The target was the Defence against restriction A C-terminal domain-containing protein from Eubacteriales.

Target sequence: MVKYYSTQRPVSPGTFSREGAGRIVNFDNKQFCEEIGRDAWGYIEHEEPLSAAQMEAYELTMGGMKKFWCVTTSVNDRGRVAANITNVIEAVCQPENSSTSTSRRDIYNDWFPSQEEAEKFVEEARQA

Starting binder sequence: GELLEIYEIPSKDETFTARIYQATKDKVVARLFDEDGDQILPVEEDNVPAALQFVEDWVAQFN

Predicted starting complex, target first:
């Protein structure tokens, strides 16, 4: 089951009478939902992932998705460093870090659960 | 994605190649390569000028 939060209004029962729909939960009041990082009125559970078009049409936000920031760092054969945030994604889990070595440089991709941590890493890498 | 532009970006010691592709209708991706043809990074930006600026700033860190 995948959880989908309704951020604009309480979940309508008629919306989810279709095949694959599960539990509907409406809160007594709009409340902050940590899984999506903002307020919602309730959520539905669904057996299969909804399409982007379905989520847009029903004004739903997928639960369990978090943002992650990737910093790419390159160290050349003279020890010079370049570093930047190169990607921001939404995922359930933090992606795995990676590294590659070529004859000219090492290249690292490091993921962070916040923009502040990624920016701090960039700053530290550039001063190394 | 469709290849949109290719740029050569010189630095003090080597020349990099940026290949900029259409990623989605609203985004492009720049892939940066060294002289050996090894990919250093991809980066996604809103448009070709923004992608080019990013890779130029990246290469400038090696000057």
């Amino acid at each position: 089951m995948v959880k989908y939060y309704s951020t604009q209004r309480p979940v309508s029962p008629g919306t989810f009478s279709r095949e694959g729909a599960g539990r509907i939960v409406n809160f007594d009041n709009k409340q902050f939902c940590e899984e999506i990082g903002r307020d919602a009125w309730g959520y539905i559970e669904h057996e299969e992932p909804l399409s982007a078009a379905q989520m847009e049409a029903y004004e739903l936000t997928m639960g369990g998705m978090k943002k992650f920031w990737c910093v790419t760092t390159s160290v050349n054969d003279r020890g010079r460093v370049a570093a930047n945030i190169t990607n921001v994604i939404e995922a359930v889990c933090q992606p795995e870090n990676s590294s590659t070595s070529t004859s000219r440089r090492d290249i690292y991709n490091d993921w962070f659960p916040s923009q502040e941590e990624a920016e701090k890493f960039v700053e530290e890498a550039r001063q190394a | 994605g469709e290849l949109l532009e290719i740029y050569e970006i010189p630095s003090k010691d080597e020349t990099f190649t940026a290949r900029i592709y259409q990623a989605t209708k609203d985004k492009v991706v720049a892939r940066l390569f060294d002289e050996d043809g090894d990919q250093i990074l991809p980066v996604e930006e809103d448009n070709v000028p923004a992608a080019l600026q990013f890779v130029e700033d990246w290469v400038a860190q090696f000057n």

Every structure and outcome described here was computed, and none rests on a measured affinity.

The first trial made two mutations in the starting binder, p.Phe16Gln and p.Phe62Asn. Phe16, on the second strand, lay against target Arg105, while Phe62, on the helix, touched target Ser74, Asn76, Arg80 and Ala82. The pair was strongly disfavored by the calculation, so the starting design remained the reference. No reliable bound arrangement emerged. Trading aromatic rings for small polar amides probably removed useful packing, although neither mutation could be blamed individually.

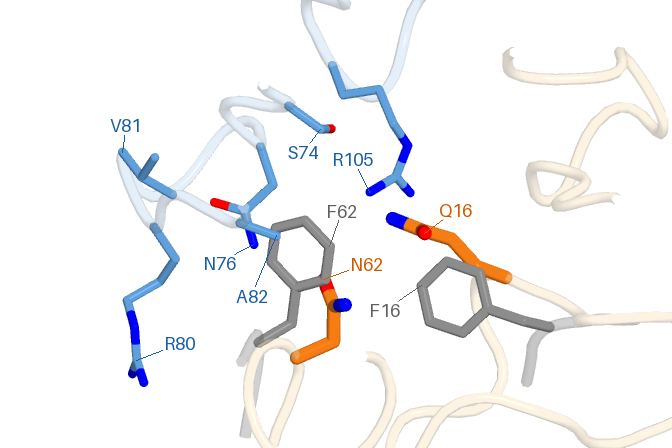
Binder mutations p.Phe62Asn and p.Phe16Gln are overlaid on the reference pose, with old side chains gray, new ones orange, and target Ser74, Asn76, Arg80, Val81, Ala82 and Arg105 blue. Here and below, any dashes link polar atoms that lie close in one sampled model; some don't hold up in repeat predictions, and the text doesn't count them.

Next came p.Ile40Phe, on the binder's fourth strand, where isoleucine rested against target Arg105 and Ile107. This variant was less likely to bind, by the model. Phenylalanine reached the same partners, so the contacts alone did not explain the decline. A broad, flat ring may have fitted this spot less comfortably than a branched aliphatic side chain.

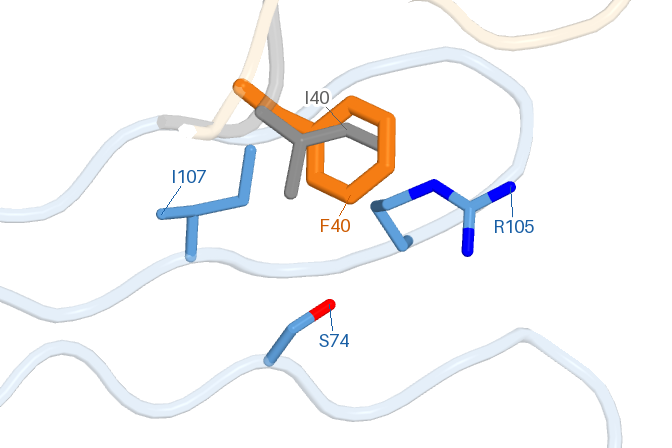
Binder mutation p.Ile40Phe is shown with target Ser74, Arg105 and Ile107.

The third trial, p.Glu35Gln, neutralized a binder loop residue that formed a salt bridge with target Arg104. The calculation had no real preference, and the reference was kept. Glutamine only grazed Arg104. The lost bridge was apparently dispensable, perhaps because binder Glu14 and Asp36 also paired with that arginine.

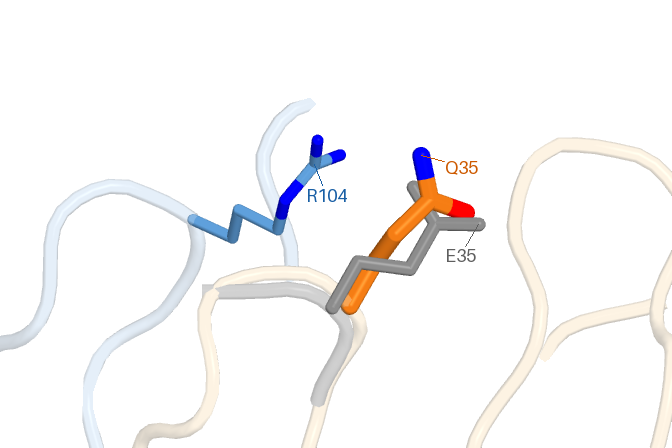
Binder mutation p.Glu35Gln is shown beside target Arg104.

On the binder's helix, p.Gln61Ser replaced a glutamine that touched target Ala82 and hydrogen-bonded to target Asn84, Arg126 and the backbone of Ala83. The mutation was expected to reduce affinity. Serine kept the backbone bond and touched Arg126, but no longer hydrogen-bonded to it or to Asn84. Elsewhere, binder Asp13 gained a salt bridge with target Arg80, and binder Phe62 exchanged target Asn76 for Val81. Glutamine's long reach and its amide, which both donates and accepts hydrogen bonds, probably supported a network that serine could not.

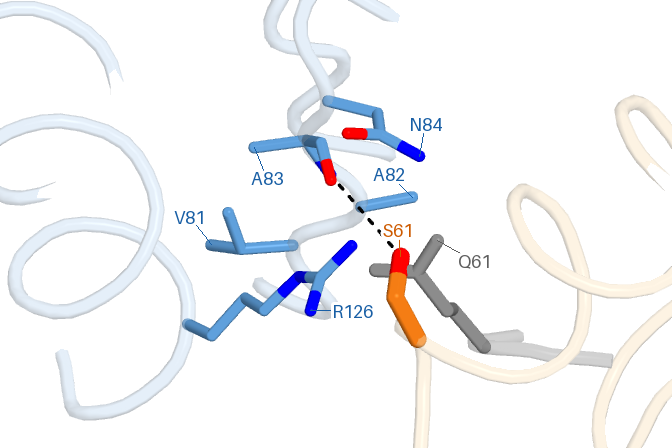
Binder mutation p.Gln61Ser appears with target Val81, Ala82, Ala83, Asn84 and Arg126.

The fifth trial combined p.Val43Asn with p.Gln61Asp. Binder Val43, on the fourth strand, only brushed target Thr86, while Gln61 made the hydrogen bonds just described. By the model, this variant was far less likely to bind, and it could not be placed on the target with confidence. Aspartate is shorter than glutamine and lacks its side-chain donor, while asparagine suits a strand less well than valine. Either change could have contributed.

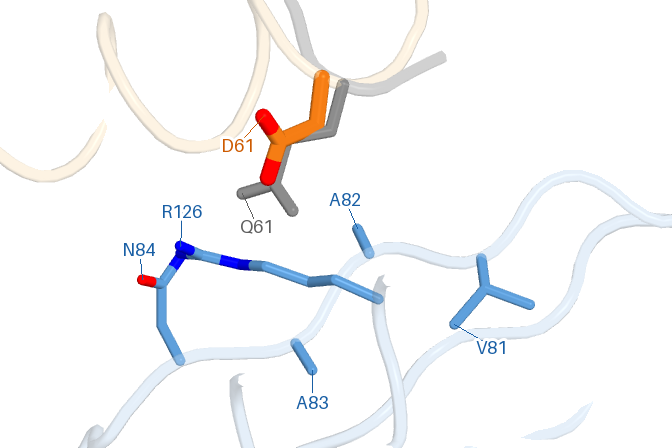
Binder mutation p.Gln61Asp appears with target Val81, Ala82, Ala83, Asn84 and Arg126.

Another pairing followed, p.Asp34Gln with p.Gln61Asn. The binder's loop residue Asp34 touched target Arg104 and formed a salt bridge with Arg105, and binder Gln61 linked target Ala83, Asn84 and Arg126. The calculation strongly disfavored the combination and left the binding geometry uncertain. A neutralized acid and a shortened amide may have weakened separate parts of the interface, but their effects could not be untangled.

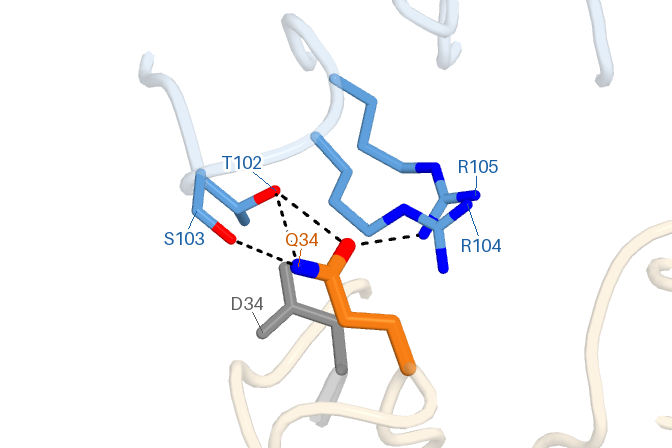
Binder mutation p.Asp34Gln is shown with target Thr102, Ser103, Arg104 and Arg105.

In the seventh trial, p.Phe16His altered the binder ring lying against target Arg105, and p.Asp38Asn altered a binder loop residue touching target Thr102. Together they were expected to reduce affinity greatly. There was no dependable complex from which to read new contacts. Histidine's smaller, more polar ring might have packed poorly, or losing a negative charge might have mattered near the target's arginines.

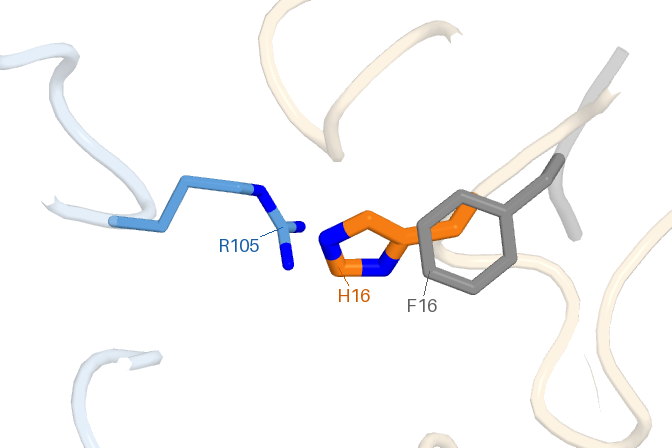
Binder mutation p.Phe16His is overlaid on the reference pose beside target Arg105.

The mutation p.Phe54Asn changed a residue of the binder's helix that lay across target Asn84 and Thr86. It made binding much less likely, by the model, and no convincing docked structure resulted. Here the effect could be assigned to one position. The large hydrophobic ring probably covered the target's strand, or steadied the binder's own helix, in a way that a small amide could not.

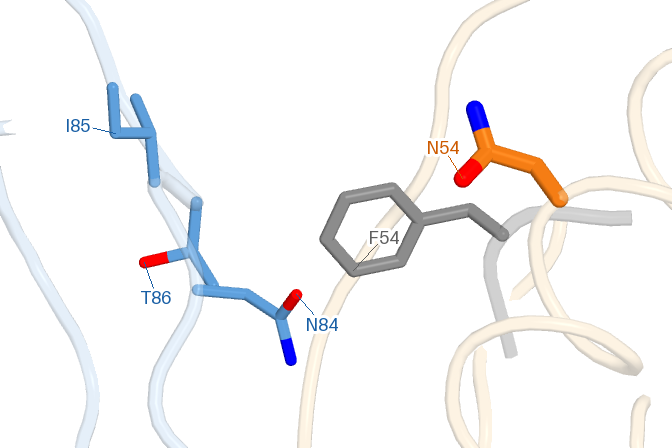
Binder mutation p.Phe54Asn is shown with target Asn84, Ile85 and Thr86.

The ninth trial introduced p.Phe16Tyr and p.Asp38Glu at the binder positions touching target Arg105 and Thr102, respectively. The calculation disfavored this pair. Glutamate still met Thr102, but tyrosine scarcely reached Arg105, and binder Asp36 lost its hydrogen bond to target Ser103. The added hydroxyl may have displaced the ring, although the longer acid could also have disturbed its loop.

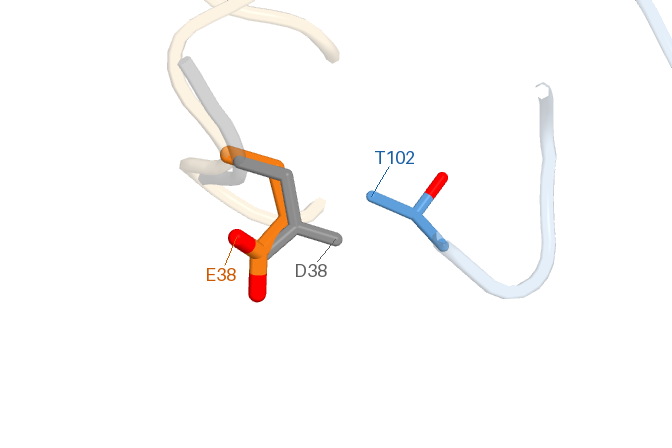
Binder mutation p.Asp38Glu is shown beside target Thr102.

Then p.Phe54Val was joined with p.Asn63Gly. Binder Phe54 covered target Asn84 and Thr86, and the binder's terminal Asn63 hydrogen-bonded through its backbone to target Arg80. A large reduction in affinity was expected, and the model gave no trustworthy pose. Valine is hydrophobic but small, so the result was consistent with a need for bulk at position 54. Glycine could also have loosened the end of the chain.

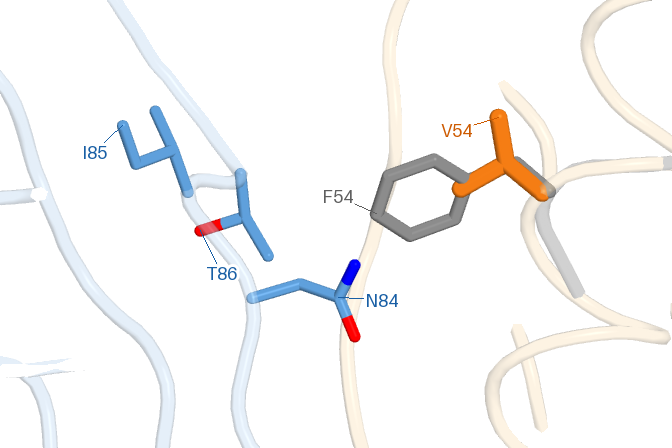
Binder mutation p.Phe54Val is overlaid on the reference pose with target Asn84, Ile85 and Thr86.

The eleventh trial paired p.Asp38Glu with p.Glu45Ile. Binder Asp38 touched target Thr102, whereas Glu45, on the binder's fourth strand, had no lasting contact with the target. The calculation favored this variant, and both mutations were carried forward in the new reference. Glu38 still touched Thr102, Ile45 found no steady partner, and binder Phe54 lost contact with target Thr86, so the contacts did not explain the gain. Isoleucine's preference for strands may have steadied the binder, but neither mutation was tested alone.

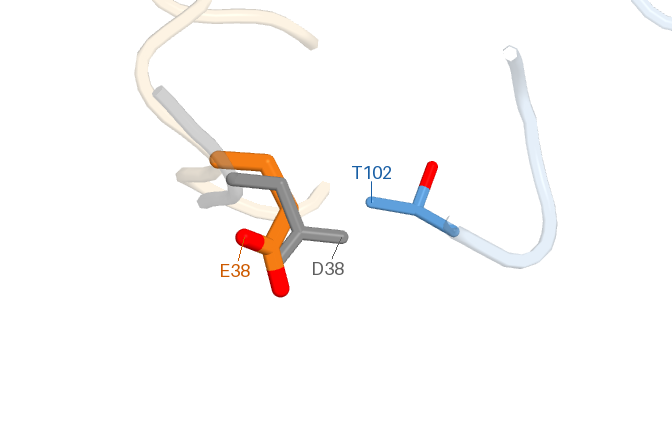
Binder mutation p.Asp38Glu appears next to target Thr102.

On this background, p.Glu14Trp replaced a binder loop acid that formed salt bridges with target Arg104 and Arg105. Binding became less likely, by the model. Tryptophan only skimmed those arginines, and packing was lost between binder Asp13 and target Arg78 and between binder Asp34 and target Arg104. Binder Glu35 gained packing against Arg104 and a bridge to Arg105, and binder Glu38 gained a hydrogen bond to the backbone of target Ser103. These adjustments apparently could not replace a well-placed negative charge.

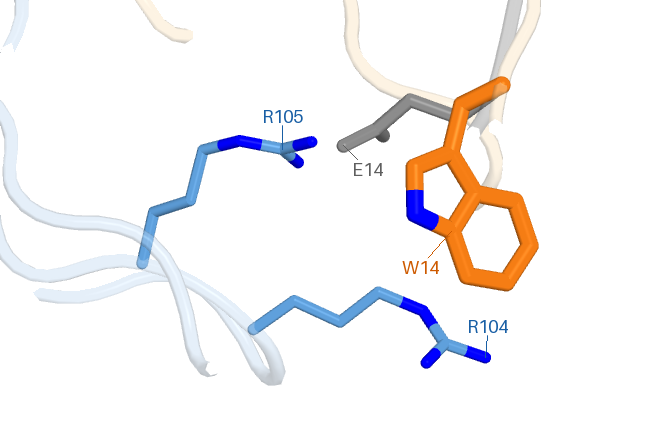
Binder mutation p.Glu14Trp is shown with target Arg104 and Arg105.

The next mutation, p.Lys12Asp, reversed a charge in the same binder loop. The lysine had been near positively charged target Arg78 in the starting design, but made no persistent contact in the current reference. Affinity was expected to stay about the same, and the mutation was not kept. Aspartate made only glancing contact with Arg78, probably too little for the opposite charges to matter.

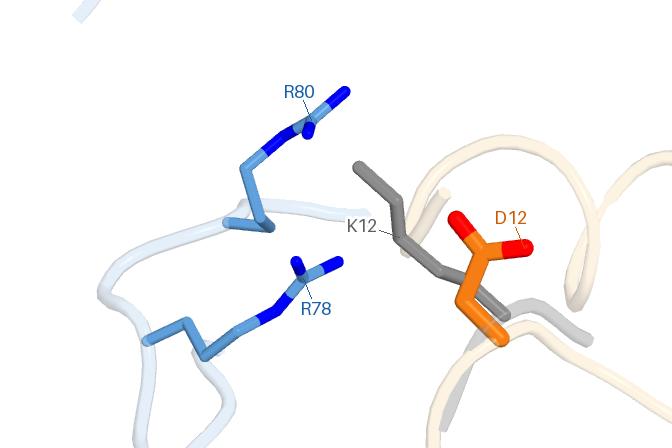
Binder mutation p.Lys12Asp is shown with target Arg78 and Arg80.

With p.Gln39Glu, a binder loop residue that just brushed target Ile107 became an acid. The change was disfavored by the calculation. Glutamate's contact with Ile107 was equally faint, while binder Leu41 lost a contact it had made with target Thr72. An unpaired charge near a hydrophobic residue, in an already acidic loop, may have been costly.

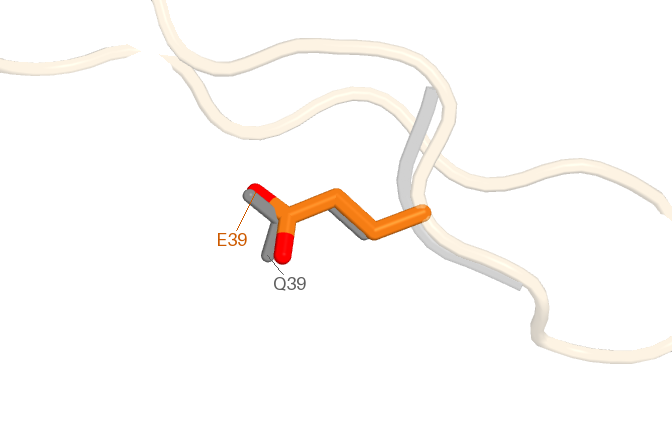
Binder mutation p.Gln39Glu is shown, with no target residue near enough to draw.

The fifteenth trial, p.Ala51Gln, enlarged a residue of the binder's helix that had no regular contact with the target. It was expected to reduce affinity sharply, and no credible complex was predicted. Interface contacts offered no explanation. The longer polar side chain may have crowded the binder's own fold and shifted the helix.

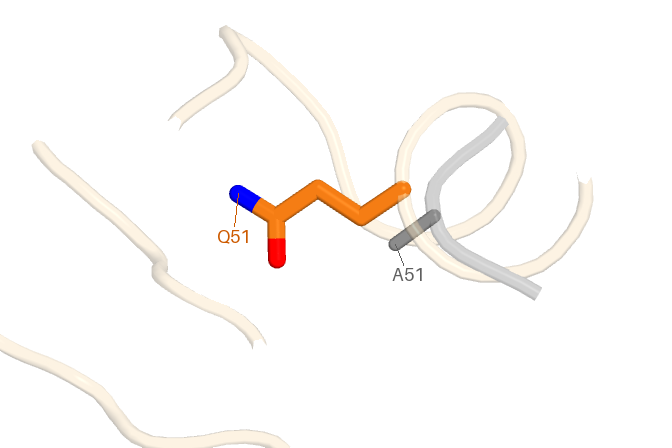
Binder mutation p.Ala51Gln appears alone, since no target residue was within drawing range.

Further along the binder's helix, p.Trp58Phe replaced a tryptophan that spanned target Thr72, Ser74, Ala82, Ala83 and Asn84. This mutation was expected to enhance affinity and entered the reference. Phenylalanine kept only Ala82, Ala83 and Asn84 as partners. Meanwhile, binder Phe54 regained target Thr86, binder Leu41 moved from target Thr72 to Thr86, and binder Asp34 added packing against target Arg105. The smaller aromatic ring may have let its neighbors settle more snugly onto the target.

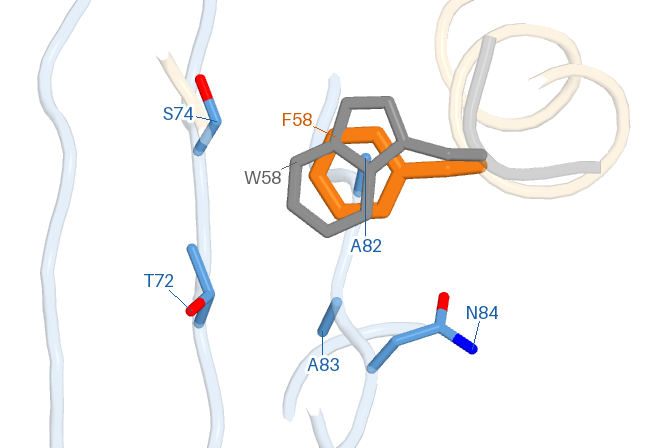
Binder mutation p.Trp58Phe is shown with target Thr72, Ser74, Ala82, Ala83 and Asn84.

The best design overall carried p.Asp38Glu, p.Glu45Ile and p.Trp58Phe. The calculation strongly favored it over the starting binder and predicted its interface with confidence.

Final binder sequence: GELLEIYEIPSKDETFTARIYQATKDKVVARLFDEDGEQILPVEIDNVPAALQFVEDFVAQFN

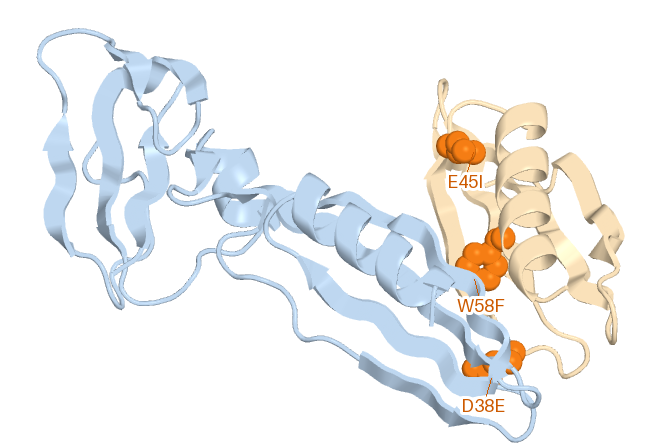
The whole final complex is shown with the target pale blue, the binder pale orange, and the side chains changed by p.Asp38Glu, p.Glu45Ile and p.Trp58Phe as orange spheres.

Taken together, the predictions favored a binder helix that laid aromatic rings along the target strand running from Arg80 to Thr86. Binder position 54 appeared to need a large hydrophobic ring, position 58 did better with phenylalanine than tryptophan, and position 61 suited a glutamine long enough to hydrogen-bond with target Ala83, Asn84 and Arg126. Binder Phe62 also packed broadly here, though it was never changed alone.

Around target Arg104 and Arg105, the predictions favored acidic binder loops, most clearly Glu14, with Asp34 and Asp36 supplying further salt bridges. Beside them, binder position 40 preferred isoleucine to a ring, and every variant lacking binder Phe16 fared worse, always with another mutation present. Placement seemed to count for more than net charge, since an acid was optional at binder positions 12 and 35 and unfavorable at 39. The predictions argued against replacing interface rings with small or polar residues, shortening binder Gln61, or enlarging binder Ala51, which mattered even without a steady contact with the target.